# Mutating a minibinder against a FIST domain-containing protein

The target is a FIST domain-containing protein from Bdellovibrionales.

Target sequence: MKLSERSYSTKSVRPRPTIYAEPDGSLLIITTSWGETDLAAKVNEDIAKYVQAAVADVEVTSPFEFMTCFSDEANYLRVALLISNESVYRAENRGEYVGGVETLILFQRNNKLAYAQVGSPNLLIQKRGMGLAPVSVSYEASHELSSTFEIYPPLPQDLLGVDPSLNIRCGDLRIDEKDRLLVYSGGFWPHSMWSATEDGDDLHKVTQKIVQTSPDAPFWLGLVSL

Starting binder: GLKEYLKALINYYIKYMKTEKRFVREAGAPEEYKEIALKMIDELLAEMKEFLKEVDSLSEEEAEDMIEEAKDAWEDFEEELEELKEEVES

Backbone model:
């Protein structure tokens, strides 16, 4: 996997994600830090270490059990997030909110993509000759408050490390070398635009379409080639 | 209800301001302007935390009043911060 990214800023600024990518392209971690302390690099490092150890069949101590409804790969990602959540919660947030992260993990083995998500970015897939289809989507809390304002500052709803419990979206997706992934962080969700996006549209073209639809909403966008 | 909306609003402002502190610290502005901005943020944070403590004990009318107080404090903060940014640019 190889990531190309764009950000679009307005008066409201969205924090930029910190990217971890394995040299062989098998693992991609996209983590955005919210709050006073930038936690993204540490969270990326901890996730990557757990996944690498689990894949290598190295003994890894964890209080979290695998769920039988998920693949081994999806469970690796899910458990990595649960461990990271406990670590950040205990270190930073036991007394009051200090900060937390949103993250998307993508792990490719052969023609399978395991994914796990807490908050943004959202994951979409484009099969050859088709529009973009949502795979895993988490809406921001700013959507719930937007009835009073035309434009809201970005506000995550789900944050890793803030509470002892964590809502994780995870699963597997079959992929082909002709497929591509889109990853999107933004308070505006362009419902009809995704299905109308052509497979020949590059990152610049997709960015322009979003800006034309909602010029005042900040966002971050990534295009992942497989 | 009204109290749940008020808590969500106050928590929204608190989370936003804590992220804004990091952005101020990372900015390229002179340290004296950063100190002013951080003080403004800390004062608003303290006010919002005091509001949050009172929410559960409010009547419905008092909760409506506090919603307006919180929004007014936020709008004043945004205006003051914009004025500070203009001074840095000049």
């Amino acid at each position: 996997m190889k990531l190309s990214e764009r950000s679009y800023s307005t008066k409201s600024v969205r924090p930029r994600p910190t990217i971890y990518a394995e040299p062989d392209g098998s693992l991609l971690i996209i983590t955005t830090s919210w709050g006073e302390t930038d936690l993204a690099a540490k969270v990326n490092e901890d996730i990557a270490k757990y996944v690498q150890a689990a894949v290598a069949d190295v003994e890894v101590t964890s209080p979290f059990e695998f769920m039988t409804c998920f693949s081994d790969e999806a469970n690796y990602l899910r458990v990595a997030l649960l461990i990271s959540n406990e670590s950040v919660y205990r270190a930073e947030n036991r007394g009051e909110y200090v900060g937390g992260v949103e993250t998307l993990i993508l792990f490719q083995r052969n023609n399978k993509l395991a994914y796990a998500q807490v908050g943004s970015p959202n994951l979409l897939i484009q099969k050859r000759g088709m529009g973009l289809a949502p795979v895993s989507v988490s809406y921001e809390a700013s959507h719930e408050l937007s009835s009073t304002f035309e434009i809201y500052p970005p506000l995550p709803q789900d944050l890793l490390g803030v509470d002892p419990s964590l809502n994780i979206r995870c699963g597997d997706l079959r992929i082909d070398e002709k497929d591509r992934l889109l990853v999107y962080s933004g308070g505006f969700w362009p419902h009809s635009m995704w299905s109308a996006t052509e497979d020949g549209d590059d990152l610049h073209k997709v960015t322009q379409k979003i800006v034309q639809t909602s010029p005042d909403a900040p966002f971050w966008l990534g295009l992942v080639s497989l | 209800g009204l109290k749940e909306y008020l808590k969500a609003l106050i928590n929204y402002y608190i989370k936003y301001m804590k992220t804004e502190k990091r952005f101020v610290r990372e900015a390229g502005a002179p340290e004296e302007y950063k100190e002013i901005a951080l003080k403004m943020i800390d004062e608003l944070l303290a006010e919002m935390k005091e509001f949050l403590k009172e929410v559960d004990s409010l009547s419905e009318e008092e909760a409506e009043d506090m919603i307006e107080e919180a929004k007014d404090a936020w709008e004043d903060f945004e205006e003051e911060l914009e004025e500070l940014k203009e001074e840095v640019e000049s």

All structures and binding effects here are computed, and none has been tested by experiment.

## Tyr12Phe + Arg22Glu

My guess from the prediction is that Tyr12Phe + Arg22Glu greatly weakens binding relative to the starting design, our first baseline. Both positions lie in the binder's first helix. Tyr12 rests against target Leu145, Pro153 and Leu155, while Arg22 hydrogen bonds to target Ser33 and Gly35, beside the acidic Glu36 and Asp38. The candidate has no reliable placement. Putting glutamate near those acids is a plausible cause, though the lost tyrosine hydroxyl could also matter.

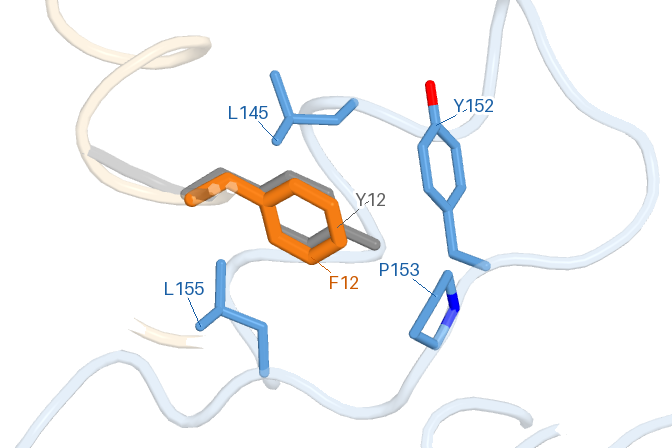
Tyr12Phe overlaid on the baseline pose near target Leu145, Tyr152, Pro153 and Leu155, with the old side chain gray, the new one orange and target residues blue. Throughout, dashed lines are the polar contacts of just the one model drawn; the text follows the consensus of the predictions, so the two can differ.

## Thr19Ala

Swap in Thr19Ala and the predicted binding ends up far weaker. Threonine, in the first helix, touches target Trp34 and hydrogen bonds to the backbone of Gly35. With alanine, the binder finds no convincing position, suggesting that this small polar side chain helps anchor it.

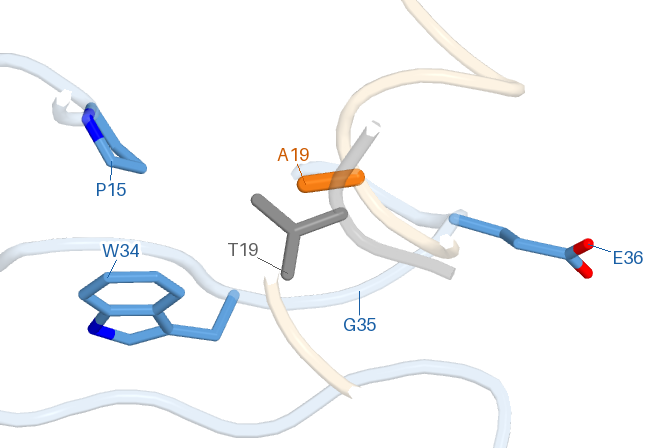
Thr19Ala beside target Pro15, Trp34, Gly35 and Glu36.

## Phe23Pro

Next to the baseline, the Phe23Pro candidate is predicted to bind much worse. The binder's Phe23 lies against target Pro15, and without it the docking becomes uncertain. Proline removes the aromatic surface and cannot donate a backbone hydrogen bond, so it may also distort the first helix.

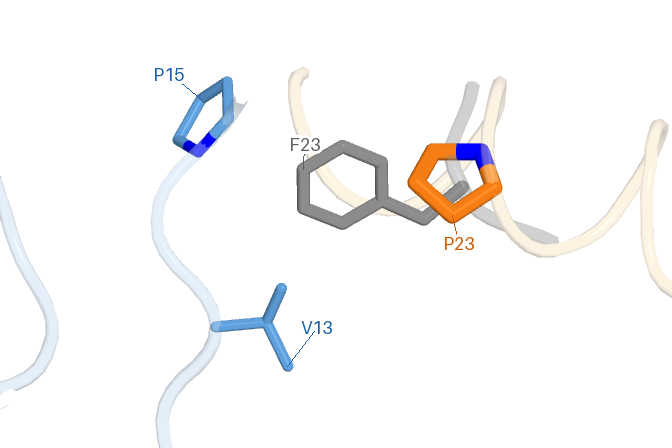
Phe23Pro overlaid on the baseline pose near target Val13 and Pro15.

## Lys21Leu + Phe23Tyr

Judged against the baseline, Lys21Leu + Phe23Tyr has a far looser modeled hold. Leucine cannot keep Lys21's salt bridge with target Glu36, and tyrosine brings a hydroxyl to the nonpolar contact with target Pro15. No trustworthy arrangement emerges, and either mutation could be responsible.

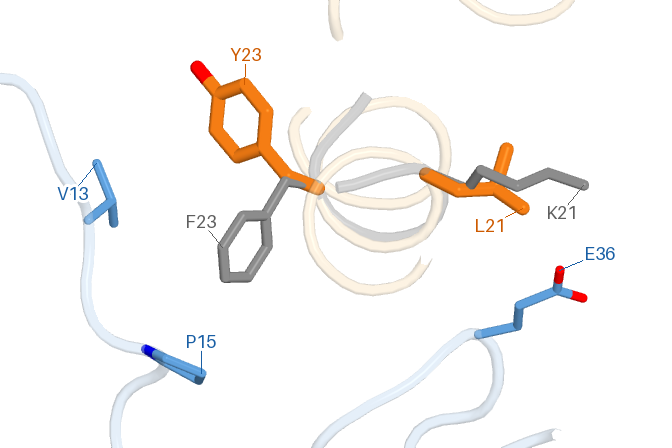
Lys21Leu + Phe23Tyr overlaid on the baseline pose near target Val13, Pro15 and Glu36.

## Tyr12Leu + Arg22His

Within the binder, Tyr12Leu + Arg22His sharply decreases predicted affinity and leaves its placement unresolved. Leucine offers less surface than tyrosine to target Leu145, Pro153 and Leu155. Histidine, shorter than arginine and mostly neutral, probably cannot reproduce the hydrogen bonds to target Ser33 and Gly35. Again the two effects cannot be separated.

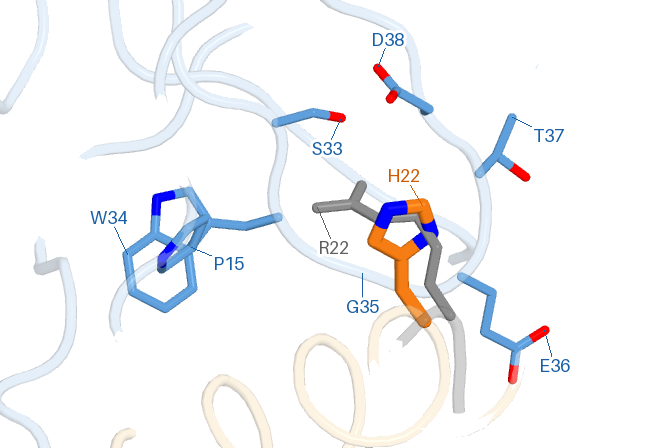
Arg22His beside target Pro15 and the stretch from Ser33 to Asp38.

## Tyr13Leu + Lys71Arg

The thing to know about Tyr13Leu + Lys71Arg is that it strengthens the predicted interaction. Binder position 13 makes no consistent target contact with either side chain. In the third helix, Lys71 only grazes target Thr148, whereas arginine settles against Phe149. Its flat, charged tip suits an aromatic ring, which may help, although Leu13 could contribute indirectly. Both mutations enter the baseline.

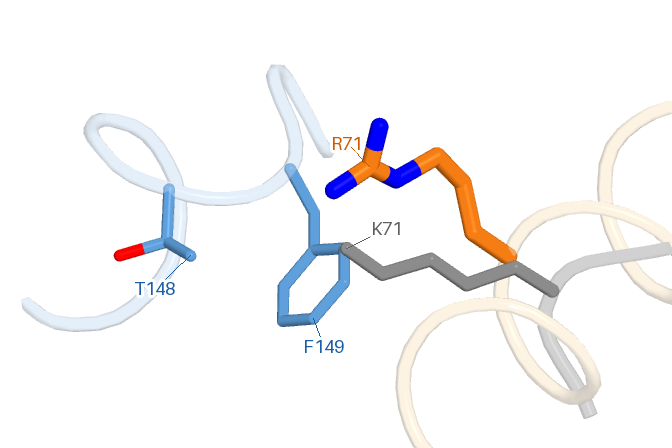
Lys71Arg beside target Thr148 and Phe149.

## Lys49Phe

I expect from the prediction that Lys49Phe weakens binding. Lysine, in the second helix, forms a salt bridge with target Glu96, while phenylalanine finds no lasting partner. The binder's Arg22 also trades hydrogen bonds to target Ser33 and Thr37 for a salt bridge with Asp38. The lost charge pairing at Glu96 is the simplest explanation, and Lys49 stays.

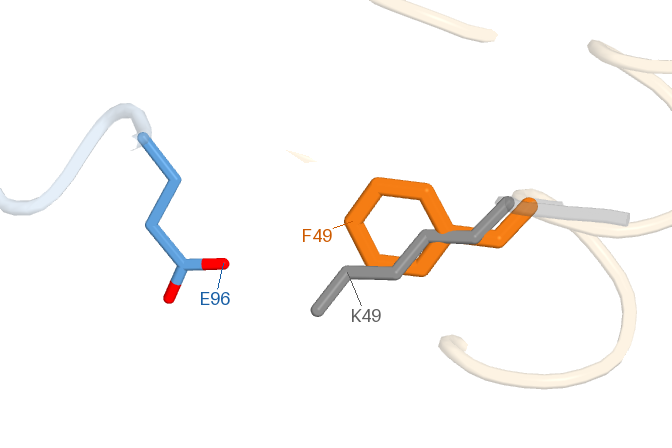
Lys49Phe beside target Glu96.

## Lys15Ala + Trp74Tyr

With Lys15Ala + Trp74Tyr swapped in, the design ends up a stronger predicted binder. Alanine keeps Lys15's contact with target Tyr97 but gives up Leu155. In the third helix, Trp74 only brushes target Pro153, while tyrosine fits against Phe149, Ile151 and Pro153 and hydrogen bonds to Ser12. A smaller ring with a polar tip seems well suited here.

Elsewhere, binder Tyr16 gains target Trp34, and binder Tyr12 reaches Pro156 and moves its hydrogen bond from the backbone of Pro153 to that of Gln157. Credit belongs to the pair, and both join the baseline.

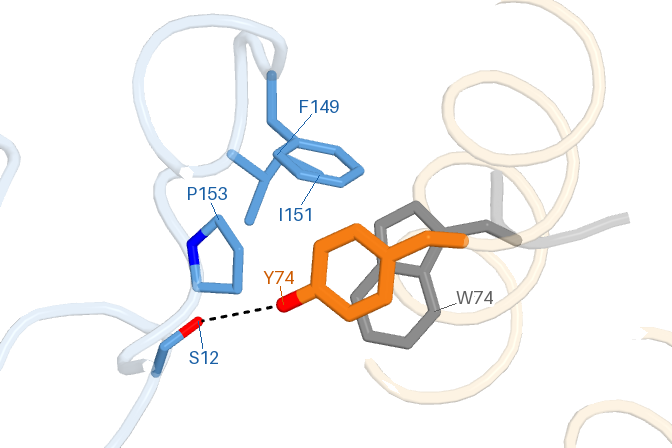
Trp74Tyr beside target Ser12, Phe149, Ile151 and Pro153.

## Ile14Leu + Tyr74Trp

The Ile14Leu + Tyr74Trp candidate binds much worse than the baseline in the prediction. Leucine loses Ile14's faint contact with target Tyr97. The restored tryptophan keeps target Phe149 but loses Ile151, Pro153 and the bond to Ser12, and binder Glu75 lets go of the target's Glu150 backbone. This supports tyrosine at position 74, though the accompanying mutation prevents a clean test.

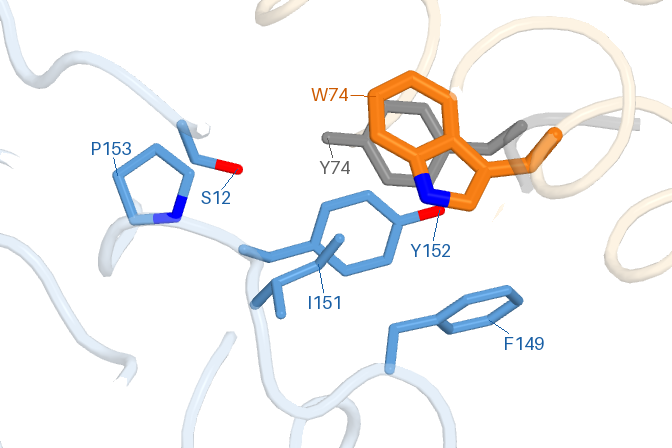
Tyr74Trp beside target Ser12, Phe149, Ile151, Tyr152 and Pro153.

## Tyr5Phe + Leu13His

Compared with the baseline, the predicted grip of Tyr5Phe + Leu13His is far looser. Early in the first helix, phenylalanine keeps Tyr5's contact with target Leu145 but drops its hydrogen bond to Thr148. Leu13, which by now touches target Phe149, becomes a histidine that merely skims Tyr152. Binder Leu9 and Tyr74 lose Phe149 too, so disrupted nonpolar packing may be the main cost.

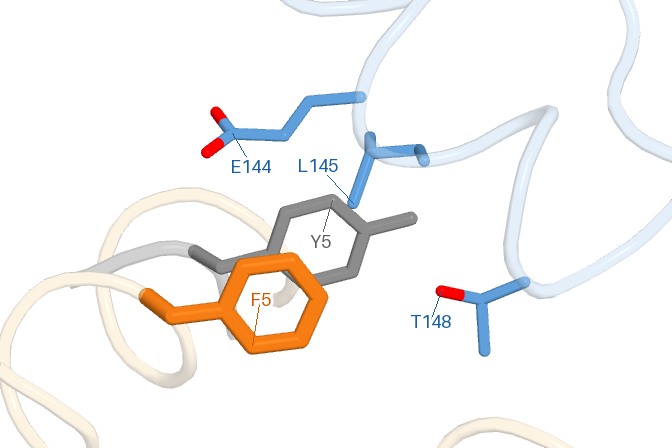
Tyr5Phe beside target Glu144, Leu145 and Thr148.

## Thr19Ile + Phe23Asn

The Thr19Ile + Phe23Asn change greatly lowers the binder's computed affinity, leaving no dependable binding position. Isoleucine is branched like threonine but lacks a hydroxyl to offer the target's Gly35 backbone, as alanine did. Asparagine replaces the ring against target Val13 and Pro15 with a small polar group. Either loss could be enough.

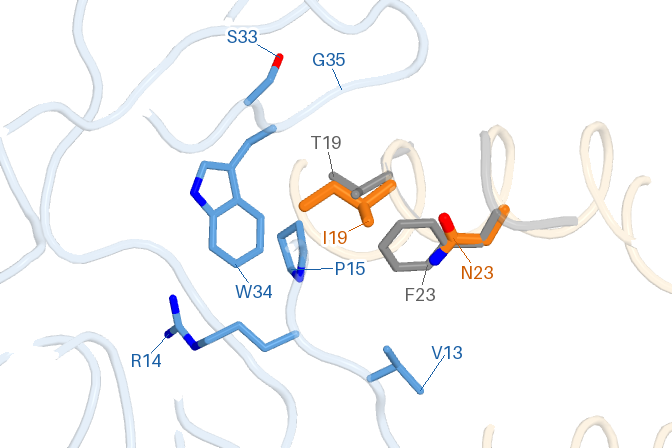
Thr19Ile + Phe23Asn overlaid on the baseline pose near target Val13 to Pro15 and Ser33 to Gly35.

## Tyr16Arg + Glu20Asp

The main point about Tyr16Arg + Glu20Asp is that it weakens the modeled interaction. Tyr16, in the first helix, touches target Trp34, Pro153 and Pro154. Arginine keeps only Pro153, instead reaching Phe149 and hydrogen bonding to the Ile151 backbone, while Asp20 loses glutamate's marginal contact with target Val13. The binder shifts, pulling its Tyr12 off Pro156 and Gln157. The new contacts apparently cannot make up for the old.

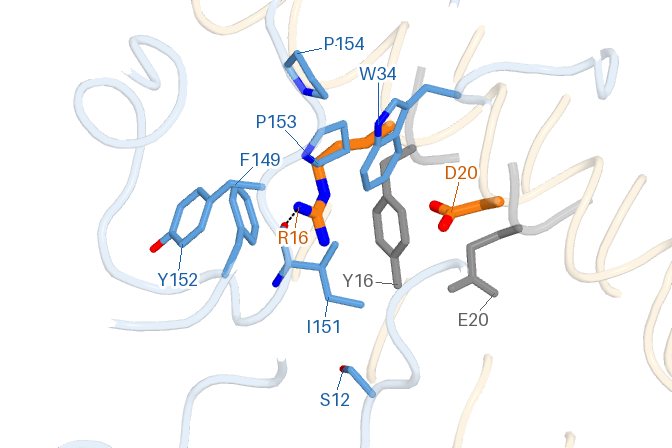
Tyr16Arg + Glu20Asp near target Ser12, Trp34, Phe149 and Ile151 to Pro154.

## Leu13Phe

My reading of the prediction is that Leu13Phe weakens binding substantially. Leucine touches target Phe149, but phenylalanine meets Tyr152 instead. Binder Tyr12 moves from Pro156 and Gln157 toward Tyr152 and Pro153, and binder Tyr16 loses Trp34. Position 13 seems to suit leucine better than a rigid ring, consistent with the earlier designs carrying tyrosine or histidine there.

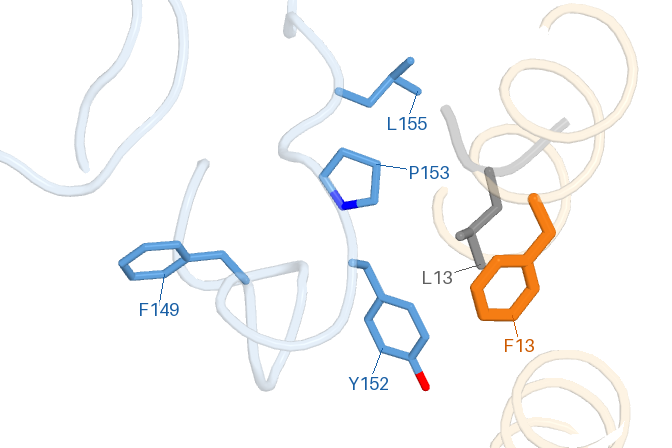
Leu13Phe beside target Phe149, Tyr152, Pro153 and Leu155.

## Arg22Tyr + Arg25Tyr

Bring in Arg22Tyr + Arg25Tyr and the result is a much weaker predicted binder, with no clear docking position. Arg22 bonds to the backbone of target Ser33 and Gly35 and forms a salt bridge with Asp38, while Arg25, further along the first helix, pairs with Glu36. Tyrosines supply neither charge, which probably suits this acidic loop poorly.

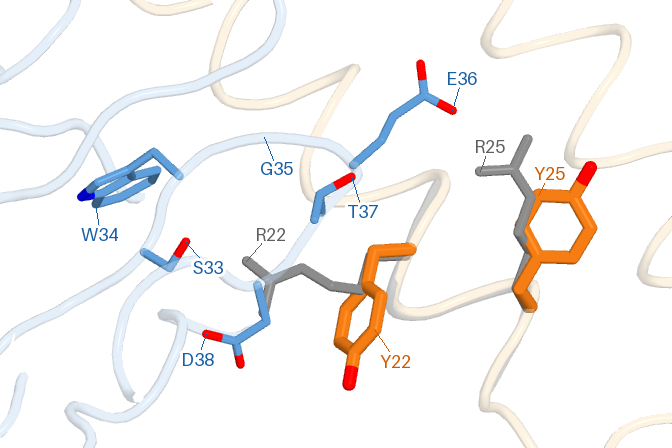
Arg22Tyr + Arg25Tyr overlaid on the baseline pose along target Ser33 to Asp38.

## Tyr5Ile

Set beside the baseline, the Tyr5Ile candidate is predicted to bind better. Isoleucine gives up the hydrogen bond to target Thr148 and only just reaches Leu145, so local contacts do not explain the gain. Binder Leu13 moves from target Phe149 to Leu155, and binder Lys18 gains Val98, so the smaller side chain may let the helix settle differently.

The lost hydrogen bond is evidently dispensable here, making His13 the likelier problem in Tyr5Phe + Leu13His. Ile5 joins the baseline.

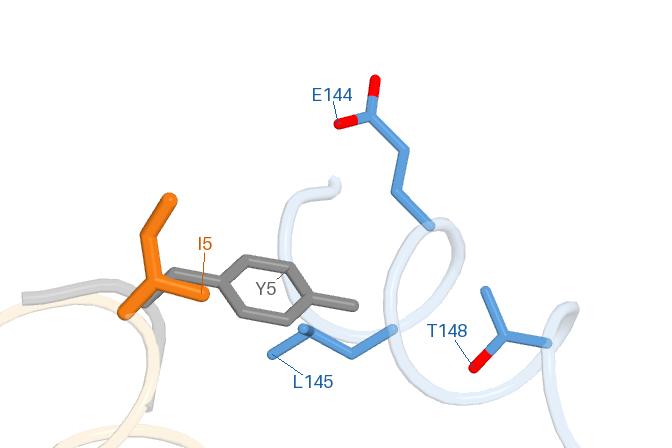
Tyr5Ile beside target Glu144, Leu145 and Thr148.

## Tyr16Leu

Judged against the baseline, Tyr16Leu's computed hold is far looser. Tyrosine spans target Trp34 and Pro154, whereas leucine touches Ile151 and Pro153. The binder shifts, and its Tyr12 leaves target Pro156 and Leu159 for Ser142, Leu145 and Phe149. The arginine candidate also lost Trp34 and Pro154 and moved, suggesting that Tyr16 helps fix the helix in place.

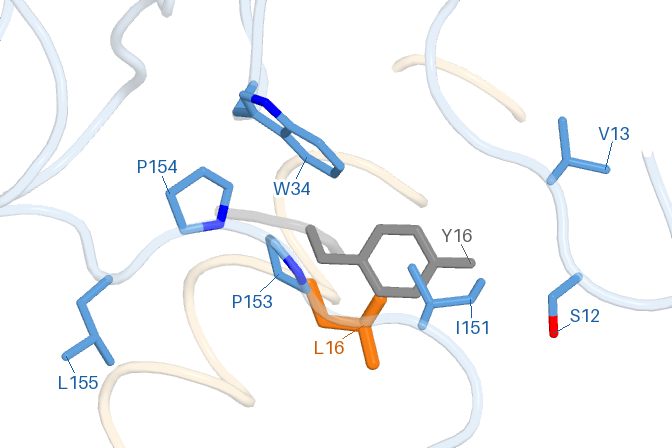
Tyr16Leu beside target Ser12, Val13, Trp34, Ile151 and Pro153 to Leu155.

## What this target wants

The best design carries Tyr5Ile + Tyr13Leu + Lys15Ala + Lys71Arg + Trp74Tyr. It is predicted to bind far better than the start, with a confidently modeled interface.

Final binder: GLKEILKALINYLIAYMKTEKRFVREAGAPEEYKEIALKMIDELLAEMKEFLKEVDSLSEEEAEDMIEEARDAYEDFEEELEELKEEVES

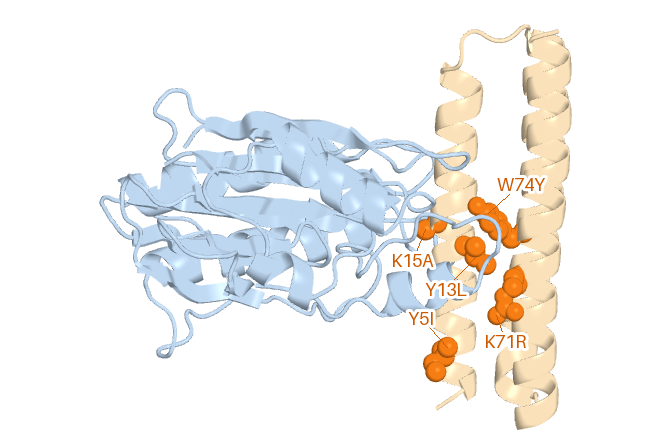
The final complex, with the target pale blue, the binder pale orange and side chains that differ from the start shown as orange spheres.

The predictions favor a first helix that combines close packing with well-placed hydrogen bonds. Binder Tyr12 lies along target Leu155 to Leu159, Leu13 meets Pro153 and Leu155, and Tyr16 spans Trp34 and Pro154. Thr19 bonds to the target's Gly35 backbone, and Phe23 covers Val13 and Pro15. Single mutations support the choices at positions 13, 16, 19 and 23, and favor isoleucine over tyrosine at 5. Tyr12 was only changed alongside Arg22.

They also favor positive charges facing the target's acids: binder Lys18 and Lys49 at Glu96, Lys21 and Arg25 at Glu36, and Arg22 at Asp38. Of these, only Lys49 was tested alone. On the third helix, the favored designs put Arg71 and Tyr74 against target Phe149, with the tyrosine also bonding to Ser12, though both arrived with partner mutations.

The models argue against removing those charges or Thr19's hydroxyl, putting a ring at position 13, or giving up the rings at 16 and 23. A return to tryptophan at 74 also looks unpromising.